A glutamate on one of the target's helices sets a negative charge beside a patch of phenylalanine, leucine and isoleucine side chains. The target is a sensory transduction regulator from Actinomycetes, and the design facing it is a helical minibinder of 81 residues.

Target sequence: MTDLARLSAILDGLGVAWEPGAREGETVVTLPGEHKLRTVVSLHVGARALELRAFVIRNPDERHEDFYRFLLRRALRLPGLGYAVDAAGDVYVTARVPLGGLDEQTVDELLGGVLAACDEPFDDLLRIGFWTSIRREWAWRVSRGEPTTNLEAFRSELEAEDGAG

Starting binder: MKIDQKILKKELRKFLKILEEKSKKNPNMSLKEILYETLKEFSDLPKPYDKVLAKLYQEYVYGEKNGIEEVIKYIEKLIKE

Structure prediction before any mutation:
């Protein structure tokens, strides 16, 4: 049995839907989240390791130092996972896991960790890296009497800032 | 309140149809503008379905570097599974 076939069998045993990726040896798993509707996880079987990559969030508009510090502090609590920034400044979660260690428990823990790493900080990352744009849109929508349900996750903070200032 | 998948998929199909129509009619309109104008047509949507559409907006306007075609493909995938 190939390592790719073994990964597929593990995912089937876990009840995790998957599809072949665009690259040879790539499997794609889509995980639903609470703050992000989906987290797309690439699982690539290399020569000696399973290589995992999942998109978190695009290059922030502002406060890059605070944004990256937040990610670095969070990374201390990520067992076997790390945050990375690509050439465009987009944020990913990455991991390399030896192929000999793959079983249902290991893959299940890996996918749960990836989902948590991508989904749990999402609203905080928006607050740090995109807040000026979010606040401007809120103020503009409010001033025009237009719906603000598109920013519901941040309503209490945005309303408090309106009251203060 | 729990999310009924039949209701969610029905609303997403409706959302997708309107999104595609606005995109076609307004080829120079930004993703943010098209998504917002589409979402506006769902202002009476009951909870928790309004929250799902709001998360779609936040994710794709602020958190993603995607064009309208990627958003359409994403919604199509949500409708199917």

That glutamate is the target's Glu137. Each mutant is made from the incumbent, the best design so far, and ranked against it. The structures and binding changes are a computational model's predictions, not observations.

## Mutant 1: position 64

Q: How does threonine in place of the binder's Glu64 look for binding?

A: Poor; predicted binding deteriorates. Glu64 sits in a loop against target Phe55. The mutant cannot be placed reliably, so contacts do not explain the loss.

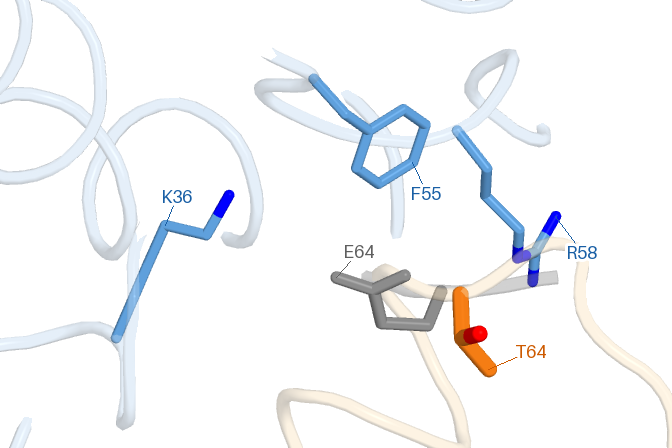
Threonine (orange) in place of Glu64 (gray), with target Lys36, Phe55 and Arg58 in blue. Throughout, dashed lines are the polar contacts of just the one model drawn; the description keeps to bonds found in a majority of the models.

## Mutant 2: position 59

Q: Suppose valine were introduced in place of Glu59. What would happen to binding?

A: It would probably weaken. From helix 3, Glu59 touches target Lys36 and Phe122 and hydrogen-bonds to the target backbone at Leu37. Valine's side chain cannot make that bond, though its own contacts are uncertain.

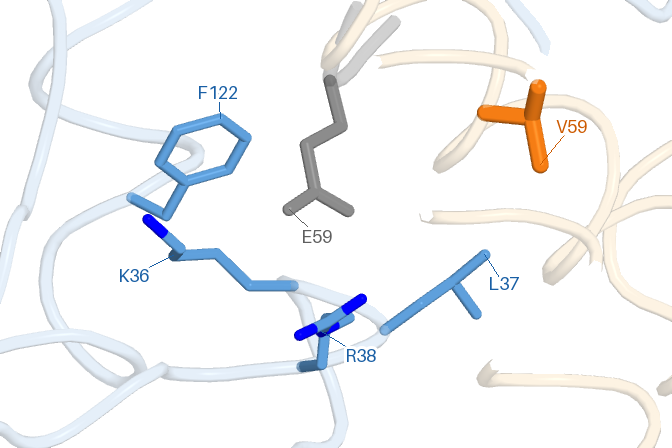
Valine in place of Glu59, overlaid on the incumbent's pose, with target Lys36, Leu37 and Phe122.

## Mutant 3: position 55

Q: What does alanine in place of Lys55 do to affinity?

A: Lowers it, the model predicts. Lys55, on helix 3, lies against target His35 and Leu37 and forms a salt bridge with target Asp123. No dependable pose emerges, but alanine lacks both the reach and the charge.

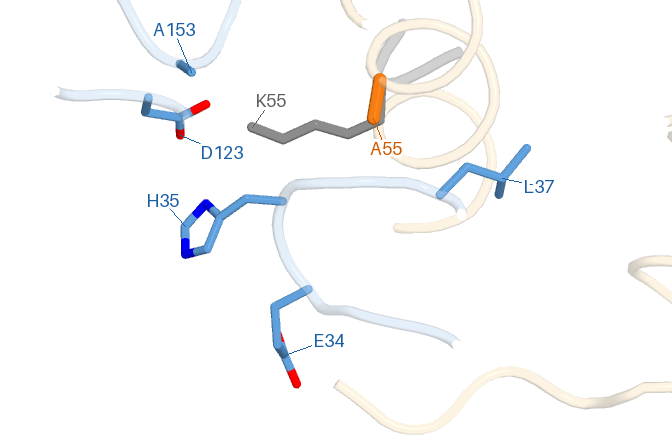
Alanine in place of Lys55, with target His35, Leu37 and Asp123.

## Mutant 4: position 55

Q: How does tyrosine in place of Lys55 look?

A: Unfavorable; computed binding declines. Its placement is unclear, but tyrosine offers bulk and, like alanine, no charge for target Asp123, suggesting that size cannot substitute for lysine's chemistry.

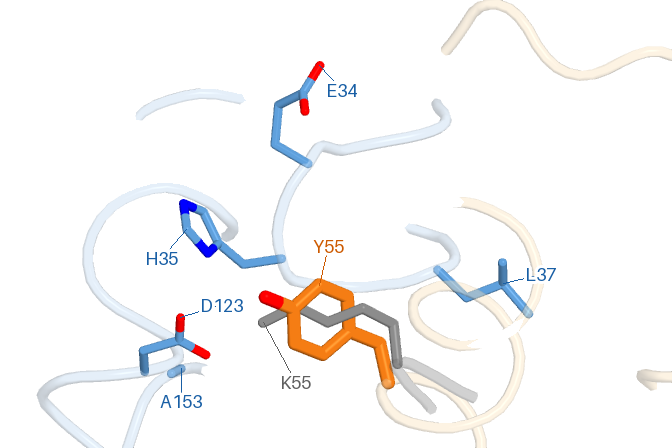
Tyrosine in place of Lys55, with target Glu34, Leu37 and Asp123.

## Mutant 5: position 63

Q: Suppose aspartate stood in place of Gly63. What would binding do?

A: It would likely weaken. Gly63 ends helix 3, its backbone hydrogen-bonded to that of target Arg58. The mutant's pose is unresolved; a side chain may crowd so close an approach.

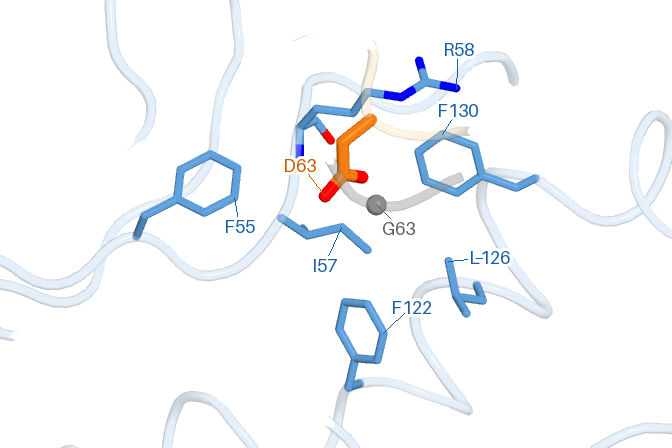
Aspartate in place of Gly63, overlaid on the incumbent's pose, with target Phe55, Ile57 and Arg58.

## Mutant 6: position 43

Q: What does aspartate in place of Ser43 do to affinity?

A: Reduces it, by prediction. This loop serine has no lasting contact with the target, and the mutant has no trustworthy pose, leaving the loss unexplained.

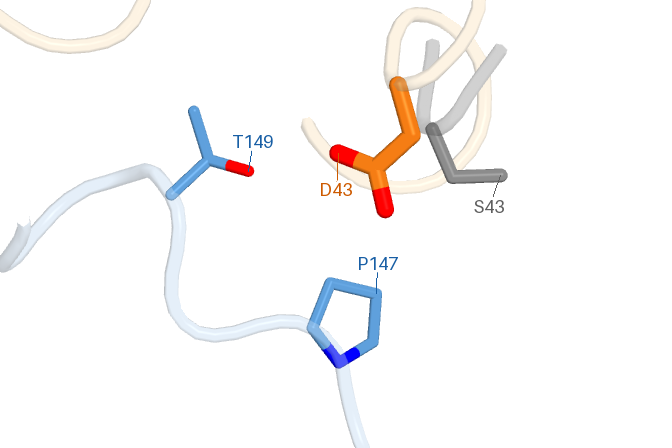
Aspartate in place of Ser43, with target Pro147 and Thr149.

## Mutant 7: position 57

Q: How does arginine in place of Tyr57 look for binding?

A: Poor; modelled binding worsens. Tyr57, on helix 3, rests against target Glu137 and Asn150 and hydrogen-bonds to the glutamate. Despite its complementary charge, arginine yields no settled complex, so the ring's shape may matter.

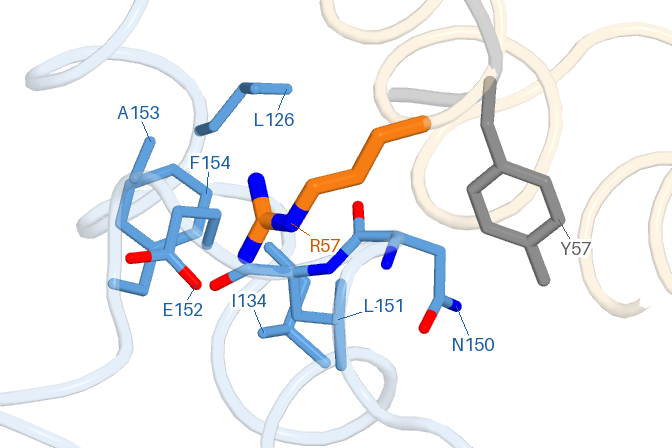
Arginine in place of Tyr57, overlaid on the incumbent's pose, with target Ile134, Asn150 and Leu151.

## Mutant 8: position 36

Q: Suppose histidine were put in place of Tyr36. What would follow?

A: Weaker binding is expected. From helix 2, Tyr36 meets target Arg141 and Asn150 and hydrogen-bonds to the target backbone at Pro147. Histidine may be too short to do likewise, though its position is uncertain.

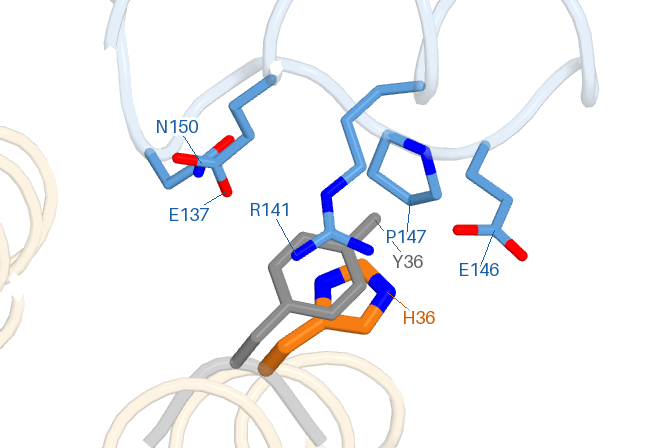
Histidine in place of Tyr36, overlaid on the incumbent's pose, with target Arg141, Pro147 and Asn150.

## Mutant 9: position 64

Q: What does aspartate in place of Glu64 do to affinity?

A: Lowers it in the model. Aspartate keeps the charge but shortens the side chain that meets target Phe55. No clear pose results, and charge alone seems insufficient here.

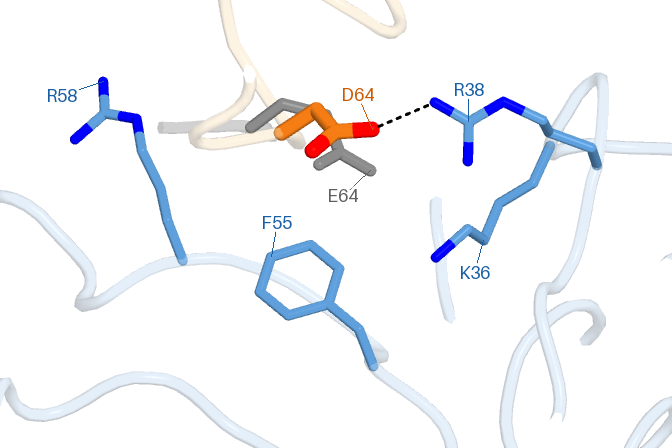
Aspartate in place of Glu64, with target Lys36, Phe55 and Arg58.

## Mutant 10: position 61

Q: How does isoleucine in place of Val61 look?

A: Unfavorable; predicted binding falls. Val61, on helix 3, only grazes target Arg58. With the mutant's arrangement in doubt, the contacts offer no reason why an extra carbon hurts.

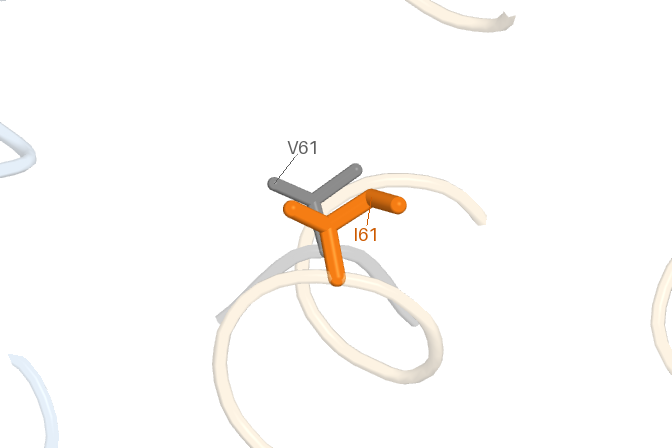
Isoleucine in place of Val61, with no target residue near enough to draw.

## Mutant 11: position 32

Q: Suppose asparagine appeared in place of Lys32. What would happen to binding?

A: It would probably weaken. Lys32 reaches from helix 2 to target Glu137. The mutant is not reliably positioned, but a shorter, neutral side chain plausibly suits that acid less well.

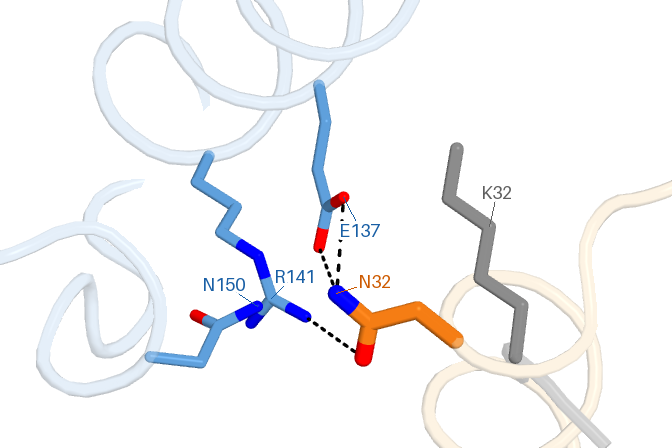
Asparagine in place of Lys32, with target Glu137, Arg141 and Asn150.

## Mutant 12: position 62

Q: What does arginine in place of Tyr62 do to affinity?

A: Lowers the computed affinity. Tyr62, on helix 3, nestles against target Phe130, Ser133 and Ile134, hydrogen-bonding to target Glu137 and, through its backbone, to target Arg58. Arginine finds no definite pose and may fit this partly nonpolar surface poorly. The starting design remains the incumbent.

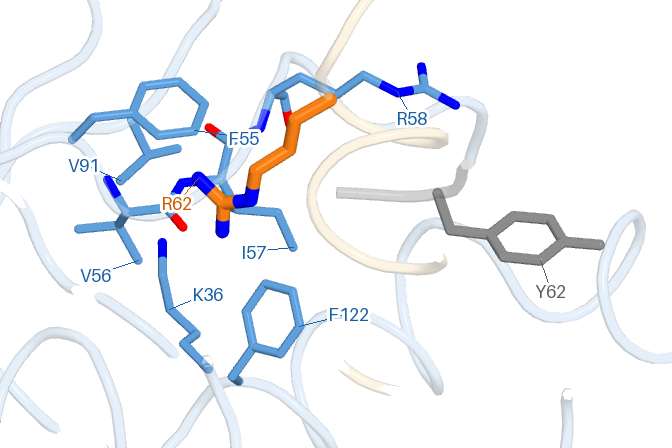
Arginine in place of Tyr62, overlaid on the incumbent's pose, with target Phe55, Ile57 and Arg58.

## Mutant 13: position 58

Q: How does leucine in place of the binder's Gln58 look for binding?

A: Very promising: predicted binding improves greatly. Gln58, on helix 3, touches target Leu151 and Phe154 and hydrogen-bonds to the target backbone at Asn150. Leucine keeps only the Phe154 contact. Elsewhere, binder Lys32 gains a salt bridge with target Glu137, binder Tyr36 meets target Glu146, and binder Leu78 meets target Arg38.

Burying a polar amide means stripping away its water, so leucine probably suits this greasy patch better even without the hydrogen bond. This mutant becomes the incumbent.

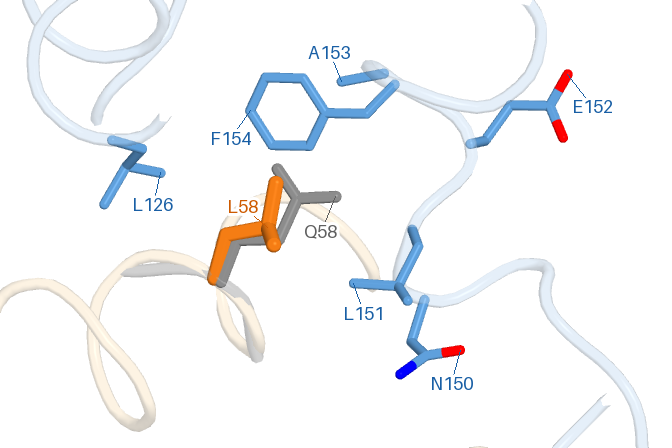
Leucine in place of Gln58, with target Asn150, Leu151 and Phe154.

## Mutant 14: position 62

Q: Suppose phenylalanine were introduced in place of Tyr62. What would binding do?

A: It would likely weaken sharply. The mutation removes only the hydroxyl that bonds to target Glu137, yet no convincing pose survives. That bond appears important.

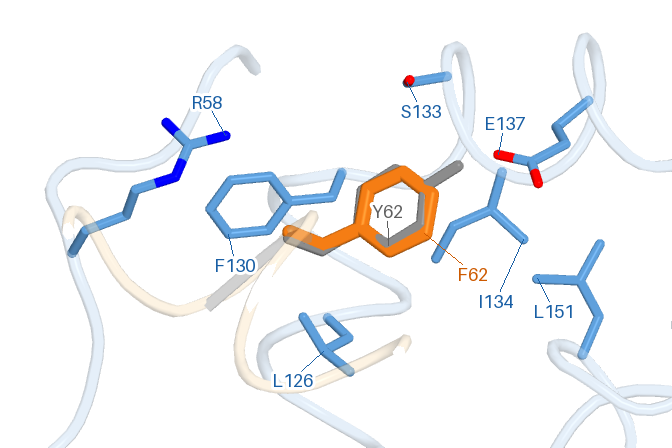
Phenylalanine in place of Tyr62, with target Phe130, Ile134 and Glu137.

## Mutant 15: position 50

Q: What does lysine in place of Asp50 do to affinity?

A: Raises it, the model predicts. Neither residue at this helix 3 position holds a steady contact with the target, so contacts do not explain the gain; longer-range electrostatics is one possibility. Lys50 joins Leu58 in the incumbent.

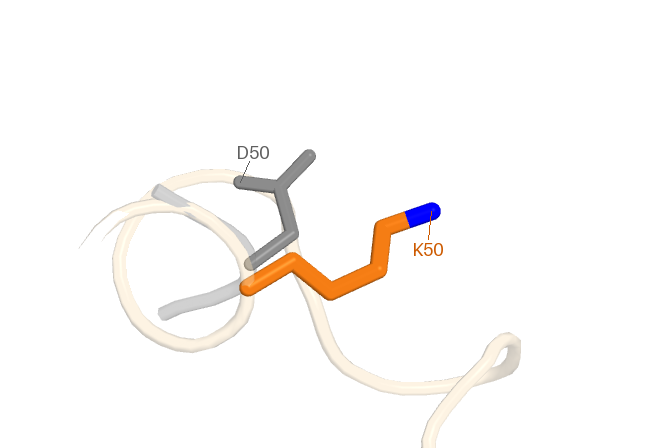
Lysine in place of Asp50, with no target residue near enough to draw.

## Mutant 16: position 65

Q: How does tryptophan in place of Lys65 look?

A: Poor; modelled binding deteriorates. Both residues reach from the loop to target Arg58 and Asp90, but the salt bridge to Asp90 becomes a hydrogen bond. Binder Ser43 and Lys50 gain contacts around target Thr149, while binder Lys32, Glu33 and Lys55 lose contacts with target Glu137, Arg141 and Glu34, respectively. The lost charge pairing and these shifts may both contribute. Lys65 stays.

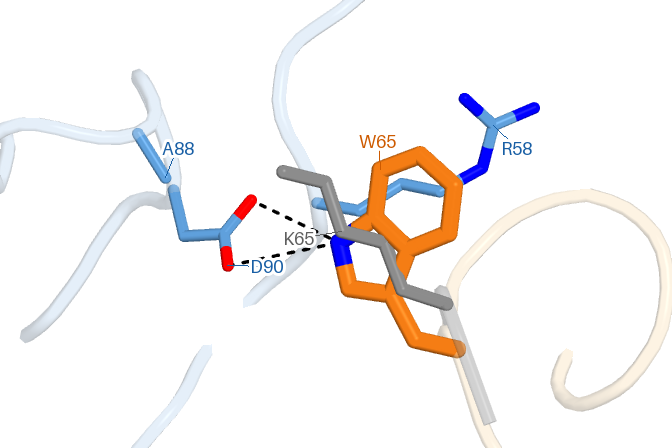
Tryptophan in place of Lys65, with target Arg58, Ala88 and Asp90.

## Mutant 17: position 64

Q: Suppose threonine stood in place of Glu64, now alongside Leu58 and Lys50. What would happen to binding?

A: It would likely improve. Threonine keeps glutamate's contact with target Phe55 and its backbone hydrogen bond to target Arg58, while binder Glu59 loses its bond to target Leu37. These contacts do not explain the gain. The same mutation ranks worse in the starting design, so its effect seems to depend on the surrounding sequence. Thr64 is carried forward.

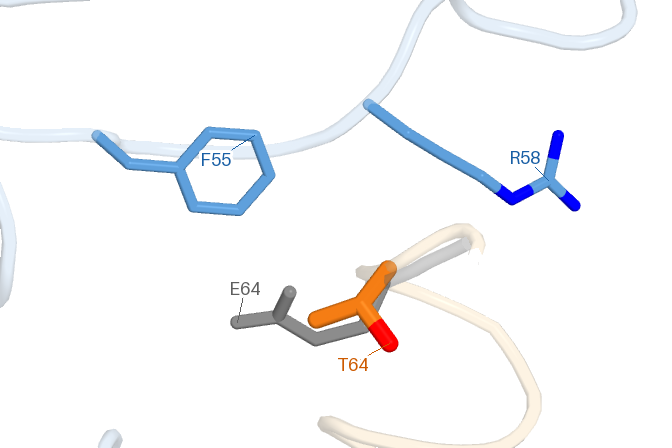
Threonine in place of Glu64, with target Phe55 and Arg58.

## Mutant 18: position 62

Q: What does leucine in place of Tyr62 do to affinity?

A: Lowers it greatly, by prediction. Leucine retains the backbone bond to target Arg58 and contact with target Ile134, but loses target Ser133 and Glu137. Binder Val52 also parts from target Leu37, and new contacts from binder Tyr36, Leu58 and Glu59 do not compensate. Together with arginine and phenylalanine, this suggests the site needs a hydroxyl held out on a ring.

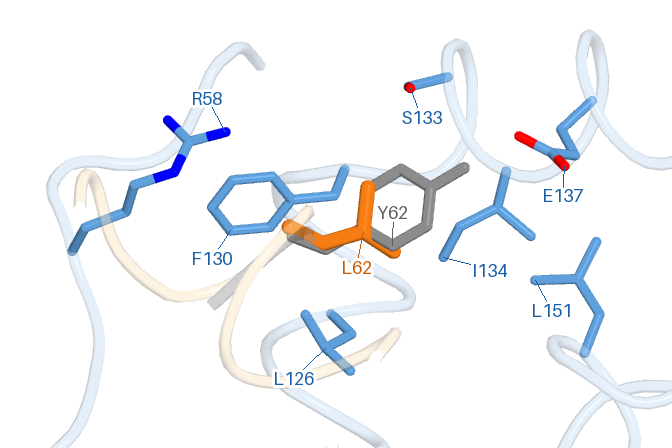
Leucine in place of Tyr62, with target Ser133, Ile134 and Glu137.

## What the target wants

The best design is mutant 17, which carries Lys50, Leu58 and Thr64 and is predicted to bind far better than the start.

Final binder: MKIDQKILKKELRKFLKILEEKSKKNPNMSLKEILYETLKEFSDLPKPYKKVLAKLYLEYVYGTKNGIEEVIKYIEKLIKE

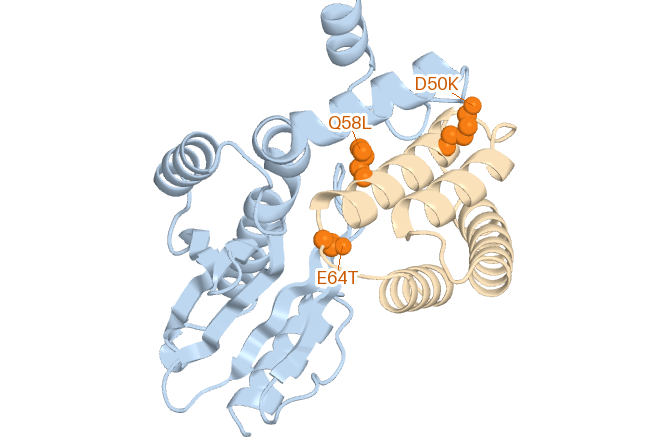
The final complex, with the target pale blue, the binder pale orange and the mutated side chains as orange spheres.

The predictions favor an interface centered on binder helix 3, with nonpolar Leu58 against target Phe154. Around target Glu137, they favor hydrogen-bonding tyrosines at binder positions 57 and 62 and a lysine at 32. They also favor binder Tyr36 beside target Arg141 and Asn150, long charged side chains in binder Lys55 and Glu59 along the target's Glu34 to Leu37 loop, and binder Lys65 paired with target Asp90. Glycine at 63 appears to let the backbones meet. Lysine at 50 helps without steady contact, while threonine at 64 helps only in the improved background.

The predictions argue against replacing the interface tyrosines, neutralizing the lysines at 32, 55 or 65, or crowding position 63. Losses seen only in the starting design deserve some caution, since even mutations with little or no target contact unsettle its pose. The clearest thing to avoid is removing the hydroxyl that binder Tyr62 offers to target Glu137.